# Minibinder variants against a UrcA family protein

Target, a UrcA family protein from Methylomagnum ishizawai: MTPPARAALIGALLAFAAAIQAEEGSWEPSTLSPATLDKVRDTLKVYQQCANDETRAHLDDKMDSRQVADLILRNCEDKLNGIKTAFDAEKVPASISERYMRSKRSMAAQQILRVVMAHQAMQSAQAAH

Starting minibinder, 63 residues: SDELEELFEKFKSSGSHDVEEFAREVQKISPKFSLSELKIIFQLFEHLGDLDELFEFLLEYLN

The two are predicted to dock like this:
Amino acid sequence: MTPPARAALIGALLAFAAAIQAEEGSWEPSTLSPATLDKVRDTLKVYQQCANDETRAHLDDKMDSRQVADLILRNCEDKLNGIKTAFDAEKVPASISERYMRSKRSMAAQQILRVVMAHQAMQSAQAAH
Amino acid sequence: SDELEELFEKFKSSGSHDVEEFAREVQKISPKFSLSELKIIFQLFEHLGDLDELFEFLLEYLN
Repeated sequence: MTPPARAALIGALLAFAAAIQAEEGSWEPSTLSPATLDKVRDTLKVYQQCANDETRAHLDDKMDSRQVADLILRNCEDKLNGIKTAFDAEKVPASISERYMRSKRSMAAQQILRVVMAHQAMQSAQAAH
Repeated sequence: SDELEELFEKFKSSGSHDVEEFAREVQKISPKFSLSELKIIFQLFEHLGDLDELFEFLLEYLN
């Protein structure tokens, strides 16, 4: 029985522990797969495209700007379903998924309102002229 | 909060961008978050958003 063989085994365990500690310093995703992240990204692109297309289609509507934005958001709401489905499949807590989707709706609403209100303001200035 | 803003600015200026250490520091400020929840949140914004969006999301979640 040789001390070098036991020292090599102990050394291997220490090297293994060091490798584990180095991997902990390099943060890996623990709950969302790359496929899930890609699906969410693609869903958000479709949602944004829907919002952009609907905004262009309704820019000249003779409605209050908030009513126009609400119509556009409702017309695009089903485009977010892929996000909920992807999160549910990975068992993401509903509190996170619901807040994430609400954040994206709020961002879209703000952008739609900015564009519609700017367009309506230009029309009003042109008519007054 | 002021504490979260200071932590976030430190993280943005950090050359290492140690996301796990940042998540642990956020958990100390707001114990409501589990580390697994923070990993999900950071993964979403690292992959799909940006750091300013992450900061606003965390502020809204705390309130």

The site was mostly helical. Target residues L32, L37, F87, I96 and Y100 formed a largely nonpolar surface, with basic R41, R99 and K104 around it. Helices 3 and 4 of the starting binder lay against this region, while helices 2 and 3 also met target W27. All structures and binding effects here are computed estimates that experiments would have to confirm.

Mutations always refer to the binder. Each variant was built on, and compared with, the best design up to that point, called the baseline.

## I40E + L44I

Both positions lay in binder helix 3, where I40 touched target T31, L32, V92 and I96, and L44 touched target L32, F87 and Y100. Computed binding went down sharply, and no reliable pose emerged. Burying a carboxylate among nonpolar groups was probably costly, though the branched isoleucine may also have fitted poorly.

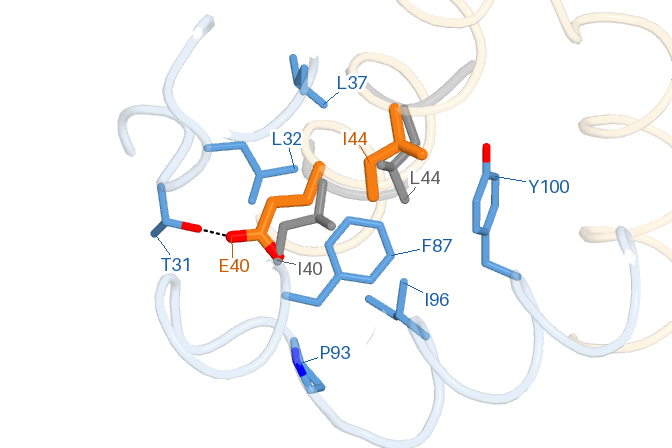
I40E + L44I near target L32, F87, I96 and Y100, with old side chains gray, new ones orange and target residues blue. Dashes in these pictures mark polar contacts in a single prediction; a bond that most other predictions lack is treated as absent in the text.

## E53M

In binder helix 4, E53 formed a salt bridge with target K104 and lay against M107. With methionine there, computed binding went far down. The complex could not be placed with confidence, suggesting that extra nonpolar surface was a poor exchange for a negative charge near K104.

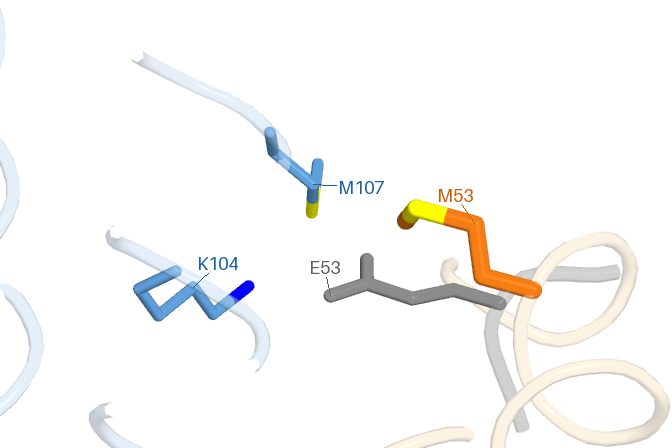
E53M beside target K104 and M107, with the variant laid onto the earlier pose.

## E20D + E37D

Binder E20, in helix 2, rested on target W27, and E37, in helix 3, on target I96. Shortening both left computed binding about level, so the baseline stayed. D37 still reached I96, while D20 sat near the like charge of target E28. Binder V19 and K39 lost touch with W27, apparently at little cost.

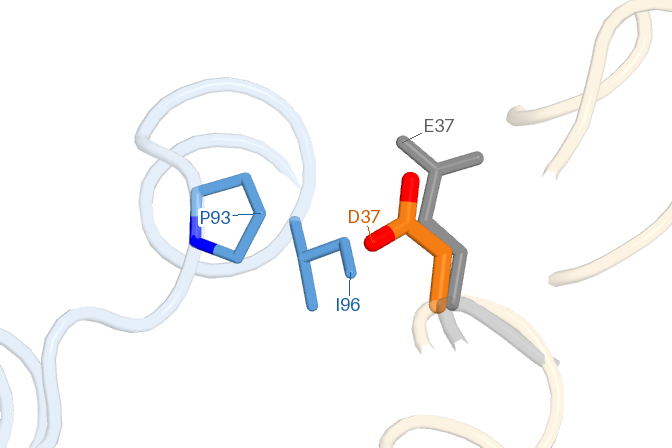
E37D with target P93 and I96.

## E20G + K39V

The original binder residues, E20 and K39, both leaned on target W27. Computed binding went down, and the pose became uncertain. Glycine and valine offer less reach toward the tryptophan and favor helices less than the residues they replaced, so either packing or helix stability may have suffered.

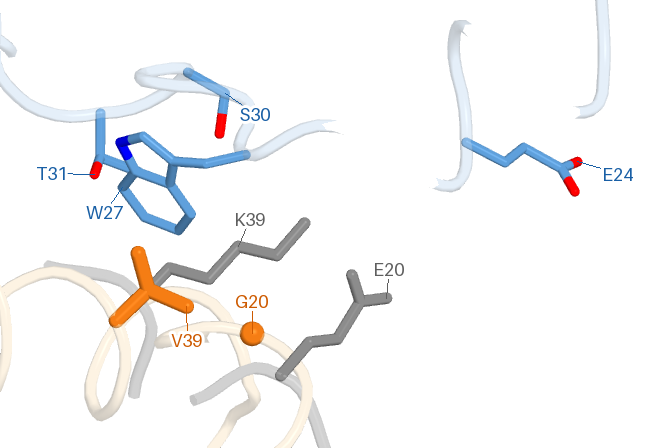
E20G + K39V with target E24, W27, S30 and T31.

## L44F

Binder L44 sat among target L32, F87 and Y100. This single mutation sent computed binding steeply down, leaving no trustworthy pose. Phenylalanine is also hydrophobic, so the likely trouble was shape: a broad, rigid ring in a space that suited leucine.

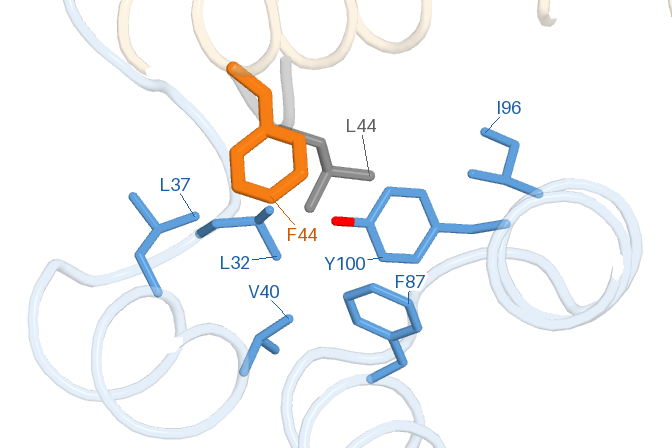
L44F laid onto the earlier pose, near target L32, F87, I96 and Y100.

## D50E

D50, in binder helix 4, had no persistent contact with the target. Computed binding went up, and D50E entered the baseline. E50 hydrogen-bonded to target Y100 and formed a salt bridge with K104, probably because the extra methylene brought its carboxylate within reach. Elsewhere, binder Q43 gained contact with target T31, while E20 and K39 left W27.

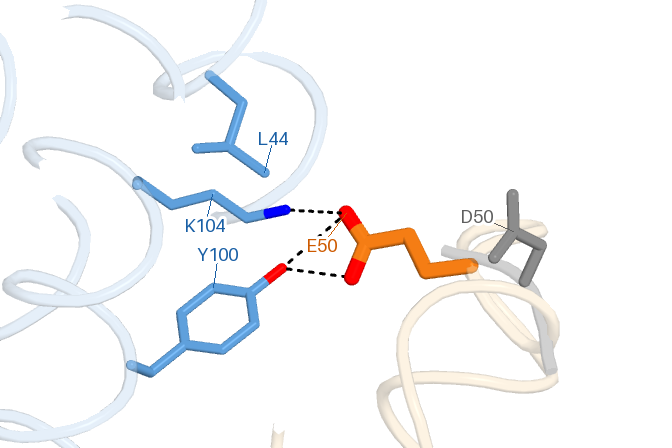
D50E with target L44, Y100 and K104.

## L44D

This variant put aspartate in place of the binder leucine that touched target L32, F87 and Y100. The result was a large step down in computed binding, with no dependable pose. Aspartate would fill less of the space and bring a charge into nonpolar surroundings, both plausible penalties.

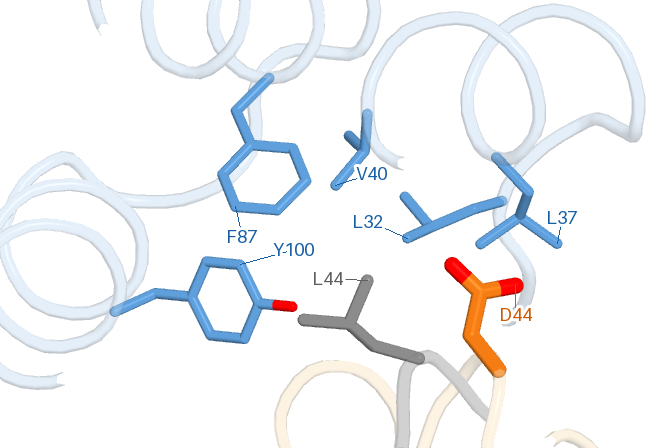
L44D laid onto the earlier pose, near target L32, F87 and Y100.

## H47Y

In the baseline, H47 of binder helix 3 lay against target L37 and hydrogen-bonded to R41. Tyrosine took computed binding up and was kept. Y47 retained the L37 contact and hydrogen-bonded to target D38 instead, while binder L44 lost contact with target L32. The longer aromatic side chain seemed well suited to covering a leucine while offering a hydroxyl to the acid beside it.

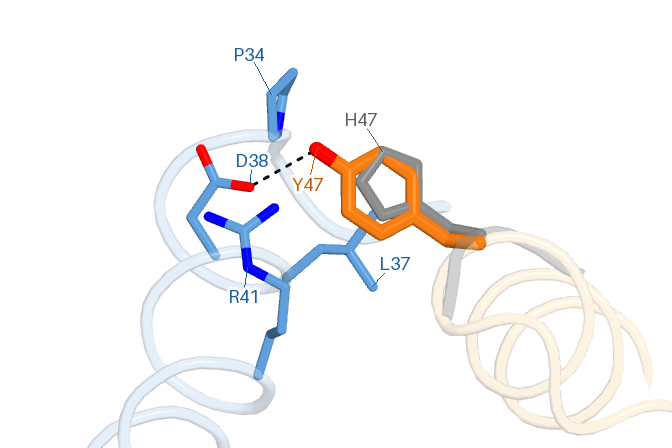
H47Y with target P34, L37, D38 and R41.

## E37D + E60D

Binder E37 touched target I96, whereas E60, in helix 4, had no steady partner. Computed binding went up with the pair, which joined the baseline. D37 stayed on I96, and D60 formed salt bridges with target R99 and R102, plus a backbone hydrogen bond with R99. These new interactions made E60D the likelier contributor, especially as E37D had appeared in a neutral variant, but neither was tested alone.

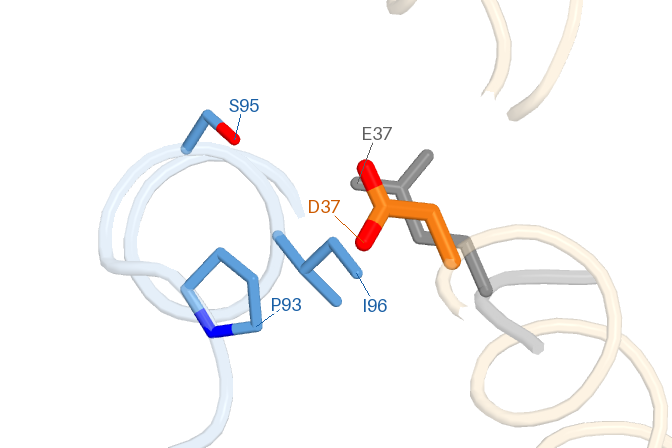
E37D with target P93, S95 and I96.

## S13N + E21K + F33T + F55Y

These binder positions lay in helix 1, helix 2, a loop and helix 4, respectively, and none held a lasting target contact. Even so, computed binding went up, and all four mutations were carried forward. The new residues made no steady contacts either, and binder Y61 lost its hydrogen bond to target S95 and its contact with R99. The contacts did not explain the gain.

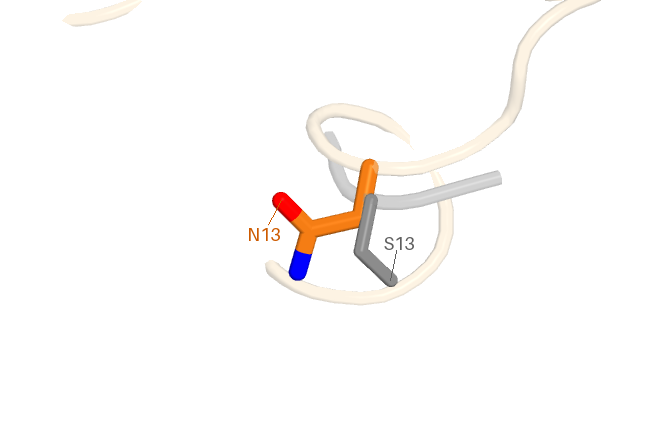
S13N, with the old binder laid onto the new pose and no target residue close enough to draw.

## L35F + Y47L

In binder helix 3, L35 had no regular target partner, while Y47 touched target L37 and hydrogen-bonded to D38. This combination brought computed binding down. F35 remained out of contact. L47 kept L37 and made a backbone hydrogen bond with target R41, but could not bond to D38. Binder I40 and Q43 also left target L32, although L48 and Y61 gained packing. Losing the tyrosine hydroxyl was a plausible cause, but L35F could have contributed.

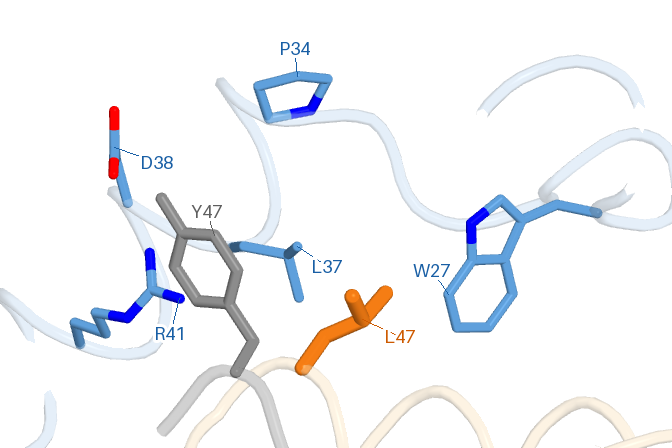
Y47L with target W27, P34, L37, D38 and R41.

## L44F + Y61Q

At this stage binder L44 contacted target F87 and Y100, and Y61, in helix 4, contacted I96. Down went computed binding, by a wide margin, and the binder had no convincing placement. L44F had done similar damage alone, so the effect of Y61Q could not be judged.

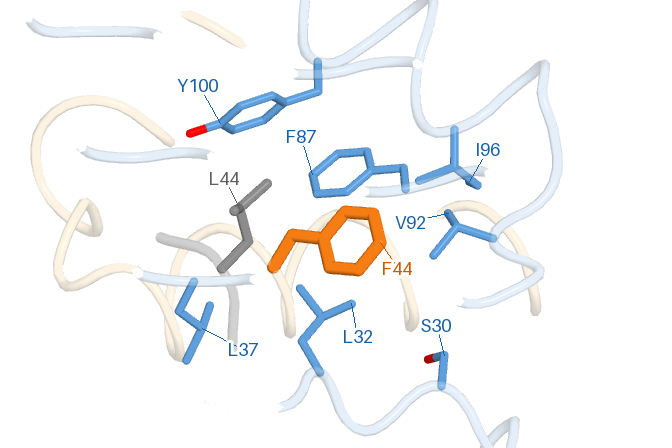
L44F with target L32, L37, F87, I96 and Y100.

## L7V + F8Y

Neither L7 nor F8, in binder helix 1, made steady contact with the target. Computed binding went up, making this variant the baseline. V7 and Y8 also stayed off the interface. An effect on the binder's own packing was possible, but the contacts offered no explanation.

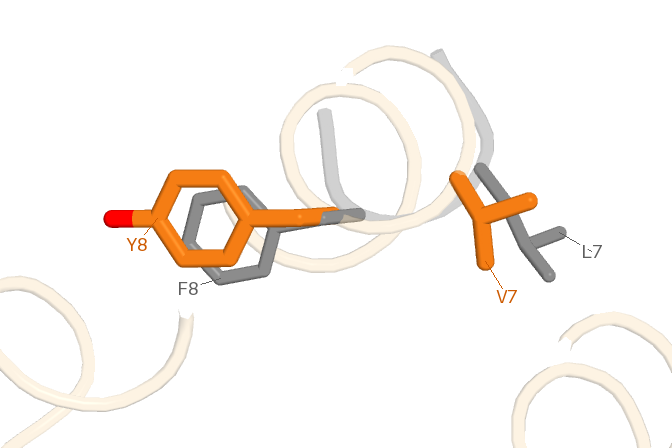
L7V + F8Y, with no target residue near enough to be shown.

## E50K

Binder E50 packed against and hydrogen-bonded to target Y100, and paired with K104. Reversing its charge drove computed binding far down. K50 found no stable partner, and binder Y61 lost contact with target S95. Lysine could not replace the carboxylate and was probably repelled by K104, consistent with the earlier gain from D50E.

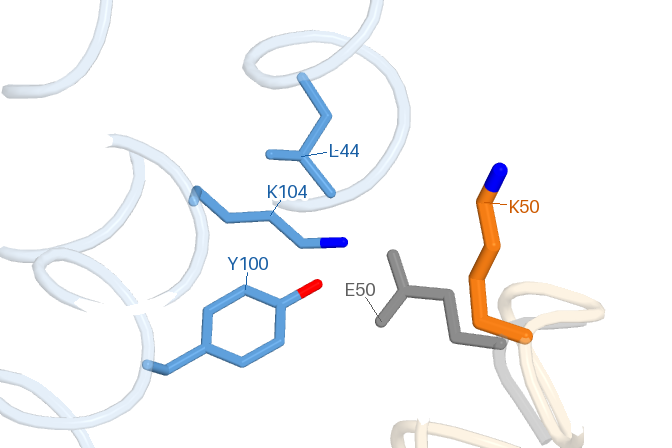
E50K with target L44, Y100 and K104.

## Q43V + L44F + F57V + Y61K

In binder helix 3, Q43 touched target T31, L32 and L37 and hydrogen-bonded to the L32 backbone, while L44 met F87 and Y100. In helix 4, F57 lay on target R99 and Y100, and Y61 on S95, I96 and R99. Computed binding went down heavily, with no credible pose. Removing two aromatic rings may have hurt, but L44F alone could have accounted for the result.

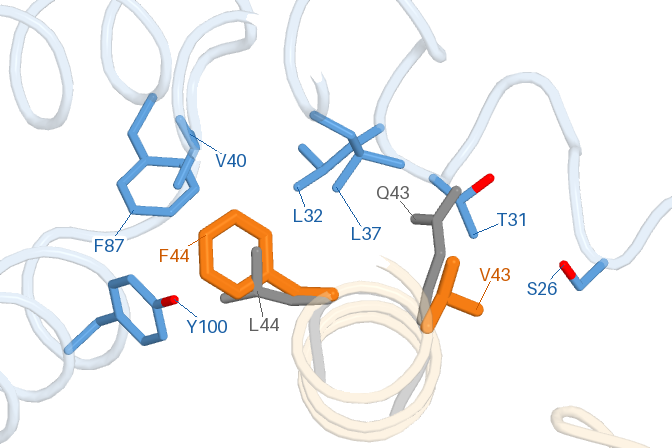
Q43V + L44F laid onto the earlier pose, near target T31, L32, L37, F87 and Y100.

## F45W + Y47Q

Binder F45, in helix 3, rested on target Y100, and Y47 engaged L37 and D38. The variant's computed binding was far down on the baseline. The pose shifted: W45 still touched Y100, but Q47 hydrogen-bonded to the backbone of target S30 and L32, packed against L32 and made a backbone hydrogen bond with R41. Binder I40 moved from target L32 toward P93, and Q43 lost its bond to L32. Either the bulkier tryptophan or the missing tyrosine could have prompted the rearrangement.

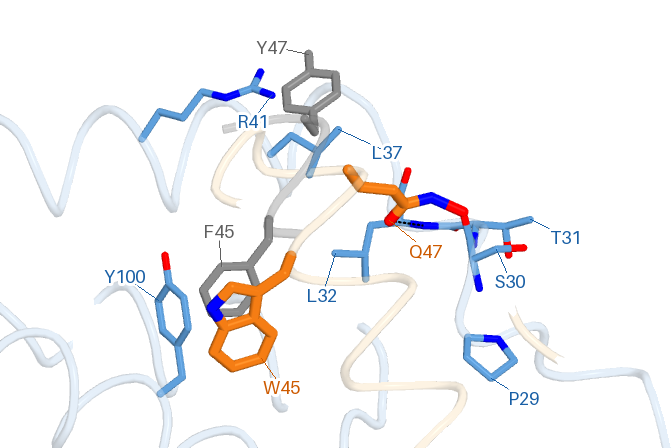
F45W + Y47Q with target S30, L32, L37, R41 and Y100.

## Y47I + E50K

Binder Y47 contacted target L37 and D38, while E50 engaged Y100 and K104. Replacing both pulled computed binding down a long way. I47 kept only the L37 contact, K50 had no steady partner, and binder Q43 lost packing against target L32 and L37. E50K was already very damaging alone, so any added cost of Y47I was unclear.

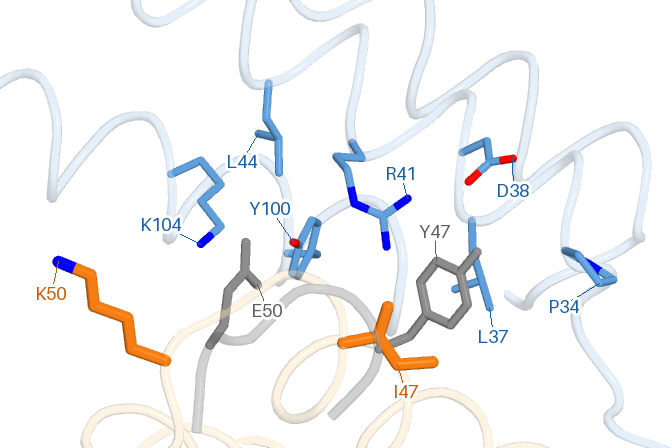
Y47I + E50K with target L37, D38, Y100 and K104.

## Q43V

Binder Q43 lay against target T31, L32 and L37, with a hydrogen bond to the L32 backbone. Computed binding hardly moved, and the baseline was retained. V43 touched only T31, while binder Y47 gained packing against target D38. The glutamine's contacts thus seemed dispensable here, perhaps because a hydrogen bond gains little when it merely replaces one to water.

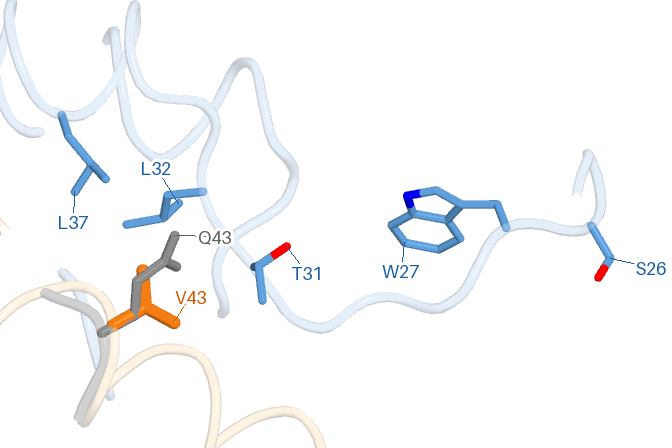
Q43V with target S26, W27, T31, L32 and L37.

## Final design

The best design overall: SDELEEVYEKFKNSGSHDVEKFAREVQKISPKTSLSDLKIIFQLFEYLGELDELYEFLLDYLN

It carried L7V + F8Y + S13N + E21K + F33T + E37D + H47Y + D50E + F55Y + E60D. Its computed binding was far up on the starting design, and its interface was predicted with confidence.

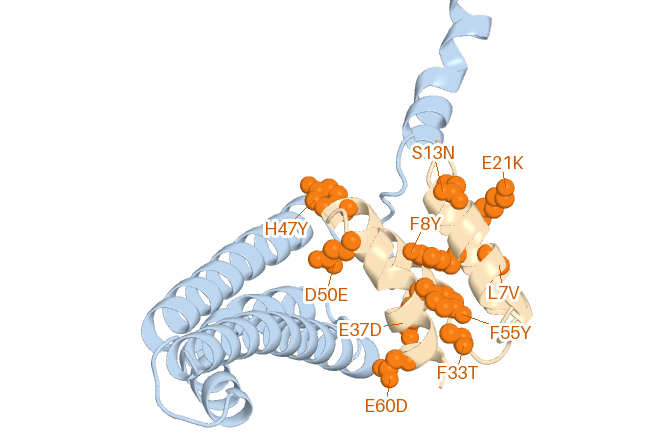
The final complex, with the target pale blue, the binder pale orange and side chains that differ from the start as orange spheres.

## What the target favored

The predictions favored a nonpolar center on binder helix 3: I40 against target L32 and I96, I41 against I96, L44 against F87 and Y100, and F45 against Y100. Binder position 44 appeared to need leucine's size and character, since phenylalanine and aspartate each sent computed binding far down. Binder F57 and Y61 covered target S95, I96, R99 and Y100, though neither was tested alone.

Around that center, the predictions favored acids facing the target's basic residues: binder E50, long enough to reach Y100 and K104, E53 nearby, and probably D60 beside R99 and R102. At binder position 47 they favored tyrosine, which both covered target L37 and bonded to D38. Binder position 43 tolerated valine, and the final design made no steady contact with target W27.

The clearest things to avoid, by these predictions, were a ring or an acid at binder position 44, a positive charge at 50 and methionine in place of the acid at 53. A charge at 40 and the loss of tyrosine at 47 also looked unfavorable, but were seen only alongside other mutations.